A single glutamate gives this site much of its character: it stands at the end of a helix, beside a small alanine and a glycine whose backbone lies open. Around it, the surface offers shallow greasy patches and a few charges. The protein is the ribonuclease VapC from Archaea, the toxin half of a toxin-antitoxin pair, and the sequence may be one domain of it.

Target sequence: MRVFLDSNVLLKYLAGMEEARSVVERVERGEWTGYINDVVVSEVVYGYLRLALAAPRHRIRSLVASRREEVGRLLMHDVYPLLSRLQLLPTCVGPEPVIRLAMKYGLLPNDAIIAATCRRHGIGVIATFDDDFRRVPWLKVVP

The binder is a nanobody, a single antibody domain that meets its target mostly through three loops, CDR1, CDR2 and CDR3. Residues are numbered straight along each chain, not by an antibody scheme.

Starting nanobody: EVQLVESGGGVVQPGGSLRLSCVASRIKVSYYFVAWYRQTPGNQRDWLATIFVGGGTYYADSVKGRFTVSRDNAKNTVYLQMNSLRPEDTALYYCRDPRTWYWGQGTLVTVSS

In silico complex, binder last:
Amino acid sequence: MRVFLDSNVLLKYLAGMEEARSVVERVERGEWTGYINDVVVSEVVYGYLRLALAAPRHRIRSLVASRREEVGRLLMHDVYPLLSRLQLLPTCVGPEPVIRLAMKYGLLPNDAIIAATCRRHGIGVIATFDDDFRRVPWLKVVP
Amino acid sequence: EVQLVESGGGVVQPGGSLRLSCVASRIKVSYYFVAWYRQTPGNQRDWLATIFVGGGTYYADSVKGRFTVSRDNAKNTVYLQMNSLRPEDTALYYCRDPRTWYWGQGTLVTVSS
Repeated sequence: MRVFLDSNVLLKYLAGMEEARSVVERVERGEWTGYINDVVVSEVVYGYLRLALAAPRHRIRSLVASRREEVGRLLMHDVYPLLSRLQLLPTCVGPEPVIRLAMKYGLLPNDAIIAATCRRHGIGVIATFDDDFRRVPWLKVVP
Repeated sequence: EVQLVESGGGVVQPGGSLRLSCVASRIKVSYYFVAWYRQTPGNQRDWLATIFVGGGTYYADSVKGRFTVSRDNAKNTVYLQMNSLRPEDTALYYCRDPRTWYWGQGTLVTVSS
């Protein structure tokens, strides 16, 4: 089954949430083919750094610069192995589809880009814990 | 291999507070993850919160704002501070490194009116 993986699934997987780990394990077993785009890559990397560095949001930019070797080791050790197991879809969806989906379904920009990516690549299933995607009738939300 | 032992459970009234402890042995300093879970009778274990290596925390929506995870490296202990407790928080509570297979015996929290 072809499934797009939202960033909150991947972050909760890293945190140890059992339901999120079950989703990723289905991909590892080959039961599902797991897809992401560059929005998910960005959100997982940033979200993990906020968690791992224990820093307020306004401090992350300076910490990335001043502690770049530690940041690089954290990302390559904890995040890259997970992301490398997933299929990266081109995000080139353009501004009009993003705005139309955001308006039509009440989605924030990143979620609208994710929905537009799913539609462009014929992905009808999204793994997410965000209820906002339930407003998109042509996406099945799992778990 | 990390061995984690939960303690601090008890009986509290709704609206009350309780602090759980997760005491560790043989923990490697560089890669500590400690996650808290709870289990009600007849249900699967629910993830609640995790404290990561650098001290950052991540919470399930159901406990965000009420529960706080902290670490005391000198005592080799992770705490779960539970505030504004509700009857639905009644459960057996566990701490675990999510990278391992082992579950402790847990510590029972009862919130009764």

The glutamate is E18 of the target, and the alanine and glycine are A15 and G16. In the starting design, binder R96 in CDR3 forms a salt bridge with E18. Binder Y37, from the framework, packs on E18 and G16 and hydrogen-bonds to the backbone of G16. CDR2 lies across A15, L51 and A52. All structures and binding effects here are computed by a model; none has been measured.

The first design carries F52→M/P98→T. Binder F52, in CDR2, packs on target A15 and L51; binder P98, in CDR3, packs on A15 and G16. With F52→M/P98→T, the predicted hold of the binder on the target loosens greatly. The model no longer settles on a trustworthy placement, so there are no new contacts to read. Methionine gives up an aromatic ring and threonine adds polarity over a nonpolar patch, but the pair can't be separated. The parent stays the starting design.

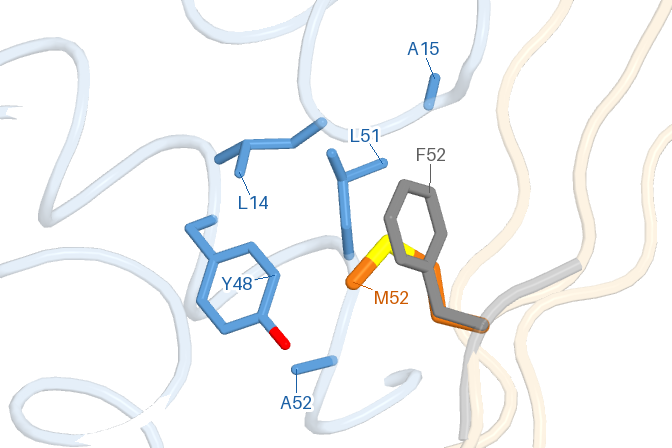
Binder F52→M, laid onto the earlier design's pose, with the old side chain gray, the new one orange and target residues L14, A15, Y48, L51 and A52 blue. In every panel, a dashed line is a polar contact in that particular model; the discussion ignores those that don't recur across predictions.

Next comes T50→L/G56→H, both in CDR2. The side chain of T50 hydrogen-bonds to the backbone of target A15 and packs on that residue, while G56 pairs backbone to backbone with L51. Here's the takeaway for T50→L/G56→H: predicted binding deteriorates sharply. Again the model finds no pose worth trusting. Leucine cannot make threonine's side-chain hydrogen bond, which may be part of the cost; histidine's share is unknown. The parent is unchanged.

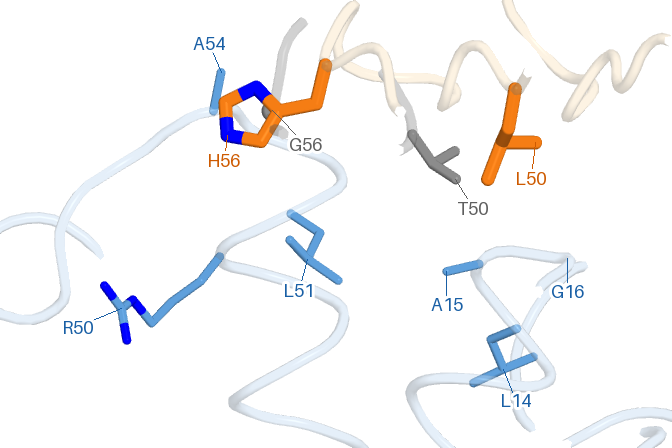
Binder T50→L and G56→H, near target L14, A15, G16, R50, L51 and A54.

The third design returns to CDR3 with P98→Y alone, at the proline that packs on target A15 and G16. Carrying P98→Y, the binder is, in relation to the parent, predicted to be badly impaired in binding. No reliable pose emerges here either. Tyrosine is far larger than proline, and its bulk may be hard to fit against this close patch. The starting design remains the parent.

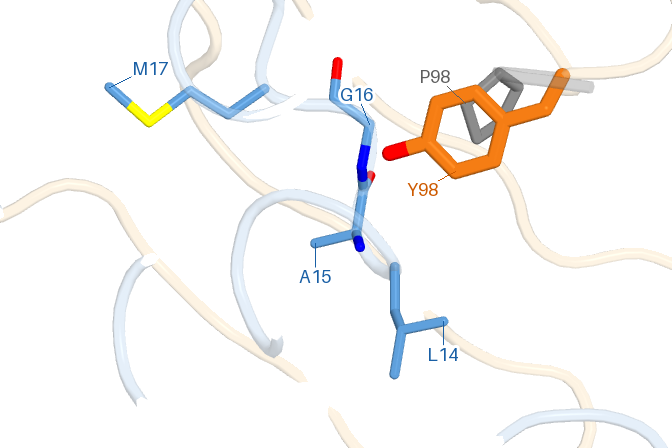
Binder P98→Y, laid onto the earlier design's pose, near target L14, A15, G16 and M17.

Now G54→L/P98→L puts leucine at two places. Binder G54, in CDR2, pairs backbone to backbone with target A52; P98 still sits over A15 and G16. With G54→L/P98→L, the predicted hold of the binder on the target tightens. L54 packs on L53, E70 and L74, and L98 keeps its contact with G16. Binder G56 now makes a backbone hydrogen bond with A52, though W47 and T50 each lose a packing contact. The gain probably owes something to new nonpolar contact around L54, but the two replacements aren't tested apart. This design becomes the parent.

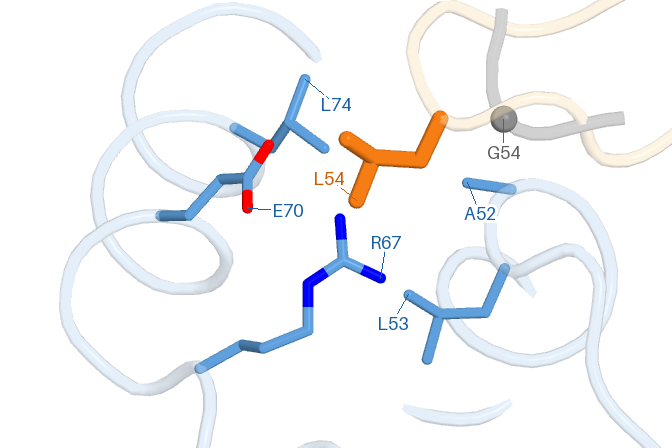
Binder G54→L, near target A52, L53, R67, E70 and L74.

In CDR1, Y31→D changes a tyrosine that has no steady contact with the target. Here's the takeaway for Y31→D: predicted binding deteriorates. Aspartate makes no steady contact either, so the contacts don't explain the loss. The parent carries on without it.

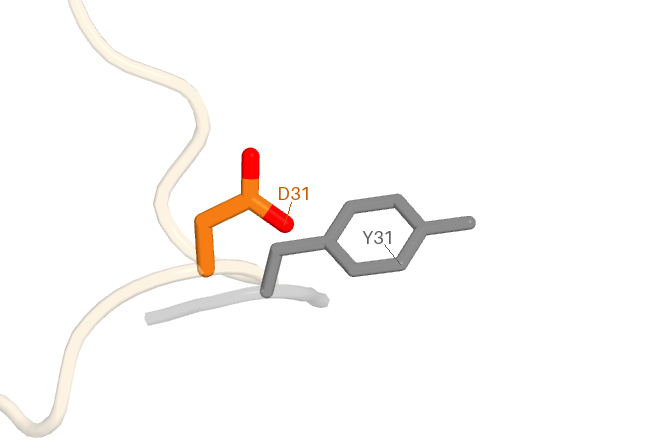
Binder Y31→D, with no target residue close enough to be drawn.

R99→Q tests a CDR3 arginine that is busy in the parent: it packs on target H77, hydrogen-bonds to it, and forms a salt bridge with D78. Carrying R99→Q, the binder is, in relation to the parent, predicted to be impaired in binding. Q99 only grazes H77, although binder T50 regains its packing on A15. Glutamine is polar but uncharged, so the lost attraction to D78 is a likely reason. The parent keeps R99.

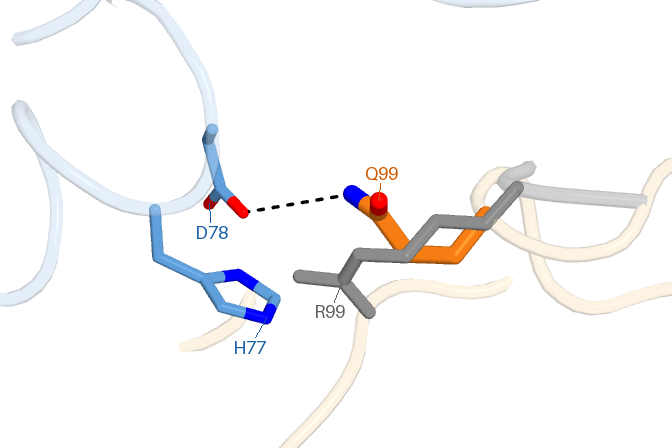
Binder R99→Q, near target H77 and D78.

F52→W/R99→K revisits two positions with closer relatives of the original residues. In this parent, F52 packs on target A15, Y48, L51 and A52, and R99 has the contacts just described. With F52→W/R99→K, the predicted hold of the binder on the target is essentially unchanged. W52 touches the same four residues. K99 keeps the hydrogen bond and packing with H77, but its salt bridge with D78 is no longer seen. Both replacements preserve broad character, an aromatic ring in one case and a positive charge in the other, which may be why the pair is tolerated. It brings no clear gain, so the parent stays.

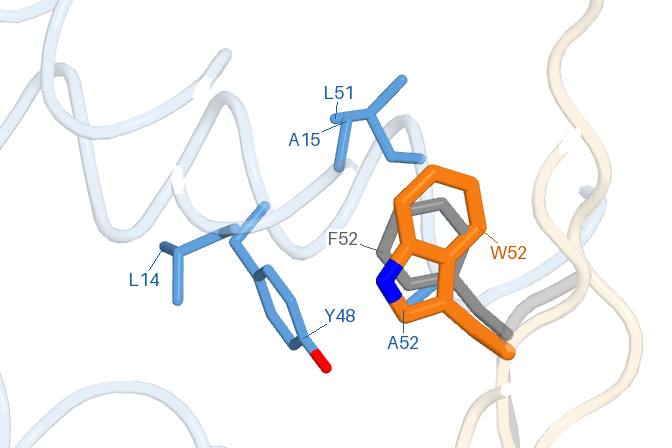
Binder F52→W, near target L14, A15, Y48, L51 and A52.

G55→S adds a small side chain in CDR2, where the glycine comes only lightly near target A52 and A54. Here's the takeaway for G55→S: predicted binding deteriorates sharply. S55 stays lightly near A52, while T50 gains packing on A15 and binder W101 on E25. These contacts don't account for so large a loss; a glycine's unusual backbone freedom may matter here. G55 is kept in the parent.

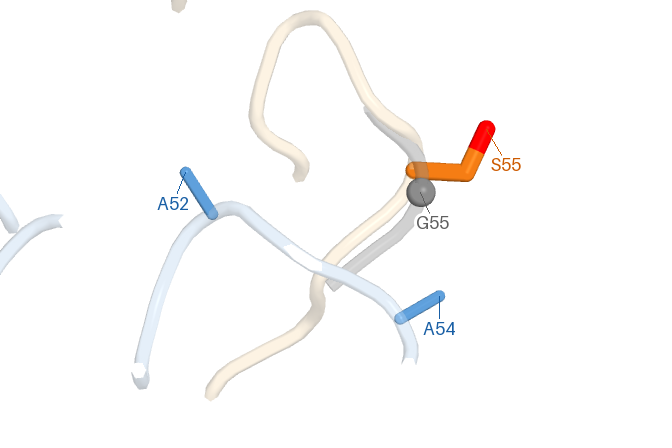
Binder G55→S, near target A52 and A54.

F33→P swaps a large aromatic residue for a compact, rigid one in CDR1. F33 packs on target D78. Carrying F33→P, the binder is, in relation to the parent, predicted to be greatly improved in binding. P33 lies only loosely near Y48 and D78, and the salt bridge from R99 to D78 disappears from the model. In exchange, T50 packs on A15 and Y58 on M17. That modest trade doesn't explain the size of the gain; proline's rigidity might help the loop, but this is a guess. The design with P33 is the new parent.

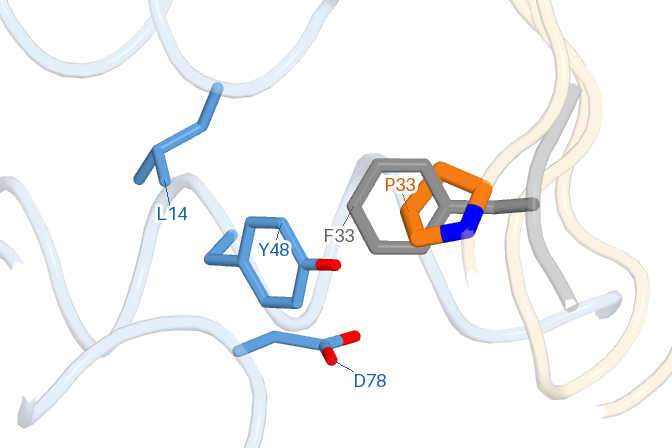
Binder F33→P, near target L14, Y48 and D78.

S30→K places a positive charge in CDR1 at a serine with no steady target contact. With S30→K, the predicted hold of the binder on the target is about the same. K30 finds no steady partner, though R99 regains its hydrogen bond to H77. A side chain pointing at nothing in particular would be expected to matter little. The parent is retained.

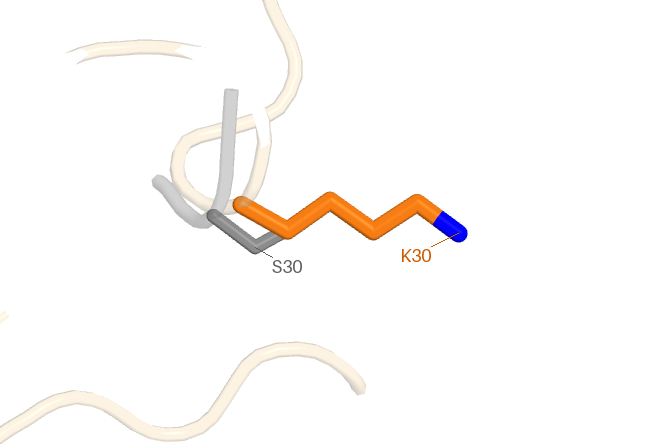
Binder S30→K, with no target residue close enough to be drawn.

Y31→A trims the CDR1 tyrosine, which in this parent just brushes target H77. Here's the takeaway for Y31→A: predicted binding holds steady. A31 brushes H77 in the same way. The tyrosine ring therefore seems dispensable, which hints that aspartate's negative charge, rather than the missing ring, hurt earlier, though that test used a different parent. P33 remains in the parent, as does Y31.

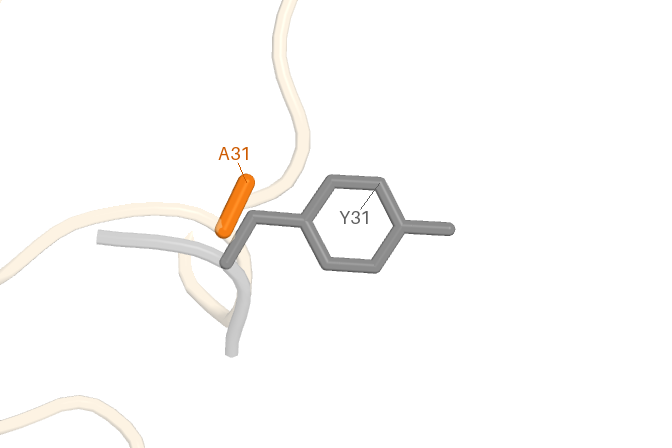
Binder Y31→A, with no target residue close enough to be drawn.

S30→K/V34→I pairs the same lysine with a slightly larger nonpolar residue in CDR1. Neither S30 nor V34 has a steady target contact. Carrying S30→K/V34→I, the binder is, in relation to the parent, predicted to be about unchanged in binding. Neither new side chain reaches the target steadily, and T50 loses its packing on A15. Small changes away from the contact surface plausibly count for little. The parent stands.

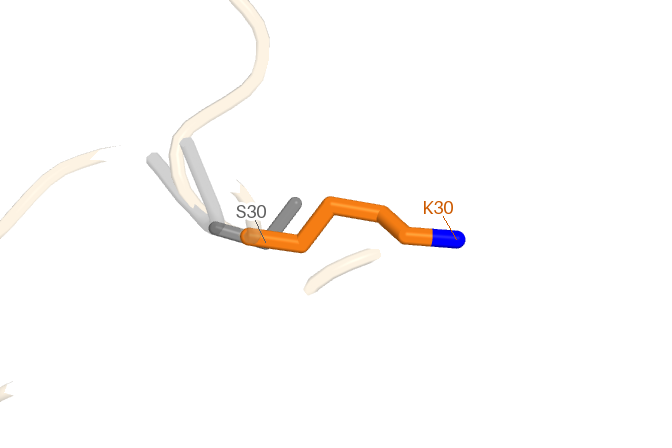
Binder S30→K, with no target residue close enough to be drawn.

L54→E/G55→S returns to the middle of CDR2. Binder L54 packs on target L53, E70 and L74; G55 lies lightly near A52 and A54. With L54→E/G55→S, the predicted hold of the binder on the target loosens. E54 still packs on the same three residues, but now its negative charge sits close to that of E70. Repulsion there is a likely contributor, yet S55 may share the blame. The parent keeps L54 and G55.

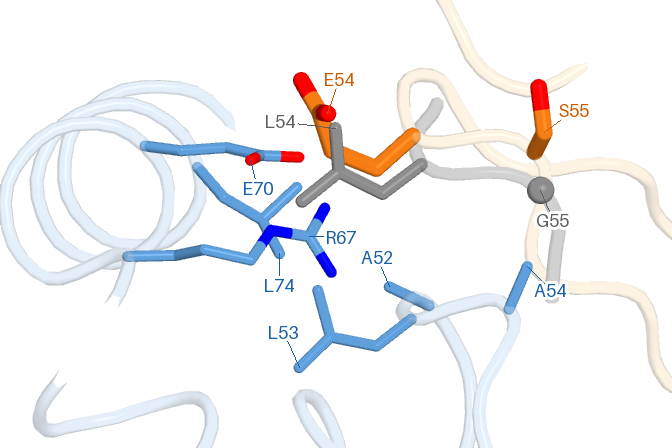
Binder L54→E and G55→S, near target A52, L53, A54, R67, E70 and L74.

Y32→H/Y58→L replaces two tyrosines. Y32, in CDR1, packs on target H77; Y58, at the far end of CDR2, packs on A15, M17 and L51. Here's the takeaway for Y32→H/Y58→L: predicted binding improves. H32 has no steady contact, and L58 keeps only L51. Elsewhere, P33 packs on D78, R96 on R21 and R99 on H77. Leucine suits nonpolar L51, but the pair gives no way to divide the credit. This design becomes the parent.

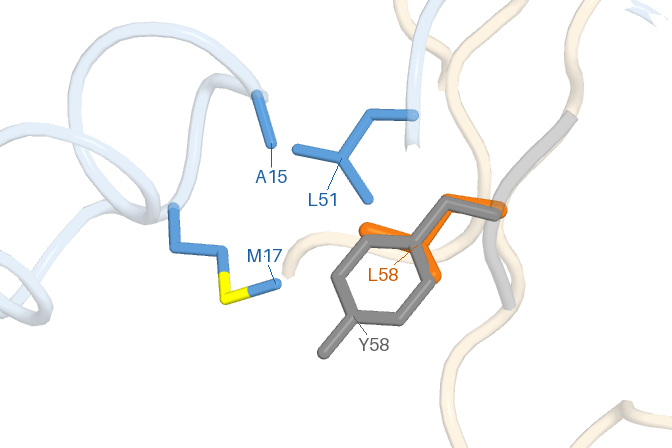
Binder Y58→L, near target A15, M17 and L51.

L54→R tries a positive charge where L54 packs on target L53 and L74. Carrying L54→R, the binder is, in relation to the parent, predicted to be impaired in binding. R54 packs on L53 and E70 and forms a salt bridge with E70, but contact with L74 is gone and P33 no longer packs on D78. The new ion pair apparently doesn't repay the lost nonpolar contact. The parent keeps its leucine.

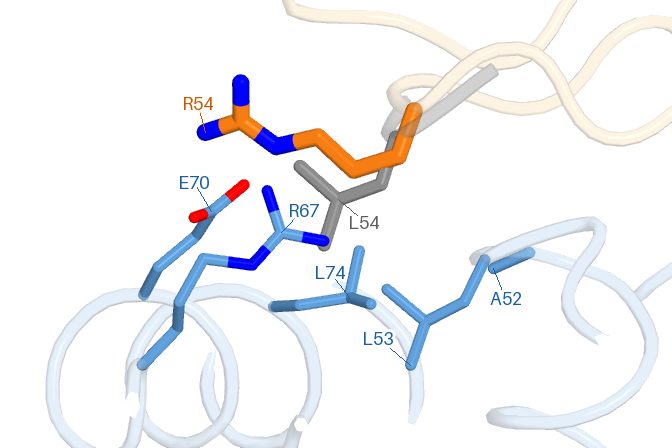
Binder L54→R, near target A52, L53, R67, E70 and L74.

The best design overall is therefore the parent of that comparison, carrying Y32→H, F33→P, G54→L, Y58→L and P98→L. Its binding is predicted to be far better than the starting design's, with a confidently modelled interface.

Final nanobody: EVQLVESGGGVVQPGGSLRLSCVASRIKVSYHPVAWYRQTPGNQRDWLATIFVLGGTLYADSVKGRFTVSRDNAKNTVYLQMNSLRPEDTALYYCRDLRTWYWGQGTLVTVSS

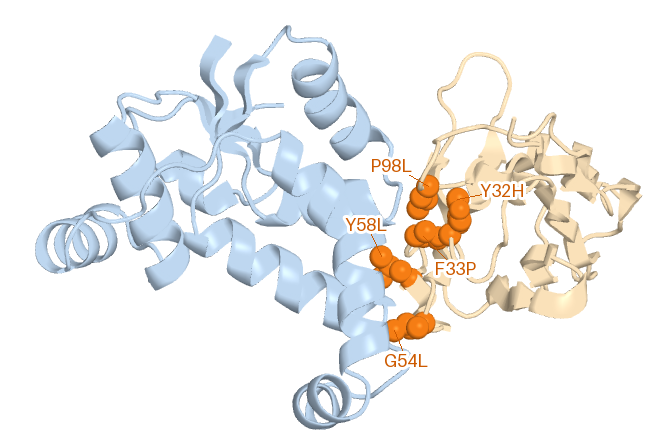
The whole final complex, with the target pale blue, the binder pale orange and the side chains that differ from the start shown as orange spheres.

What does this target want from a binder? The predictions favor a nonpolar CDR2 laid across its small and greasy residues. Position 52 does well with an aromatic ring over A15, Y48, L51 and A52. Position 54 favors leucine against L53 and L74; both charged replacements do worse, though glutamate was tested only alongside G55→S. Glycine is the safer choice at 55, and leucine at 58 is promising but unproven alone.

Around the helix end, T50 and Y37 reach the backbones of A15 and G16, while R96 meets E18. These are sensible features to keep, although Y37 and R96 were never varied and T50 only in a pair. At 98, leucine appears in the improved design, while tyrosine alone is strongly disfavored. At 99, a positive charge near H77 and D78 looks useful, since uncharged glutamine does worse.

In CDR1, proline at 33 brings the clearest single gain, even though its contacts don't explain it. Positions 30 and 31 tolerate some change, but a negative charge at 31 is best avoided. Above all, the predictions favor matching nonpolar surface with nonpolar side chains, and saving charge for places where an opposite charge waits.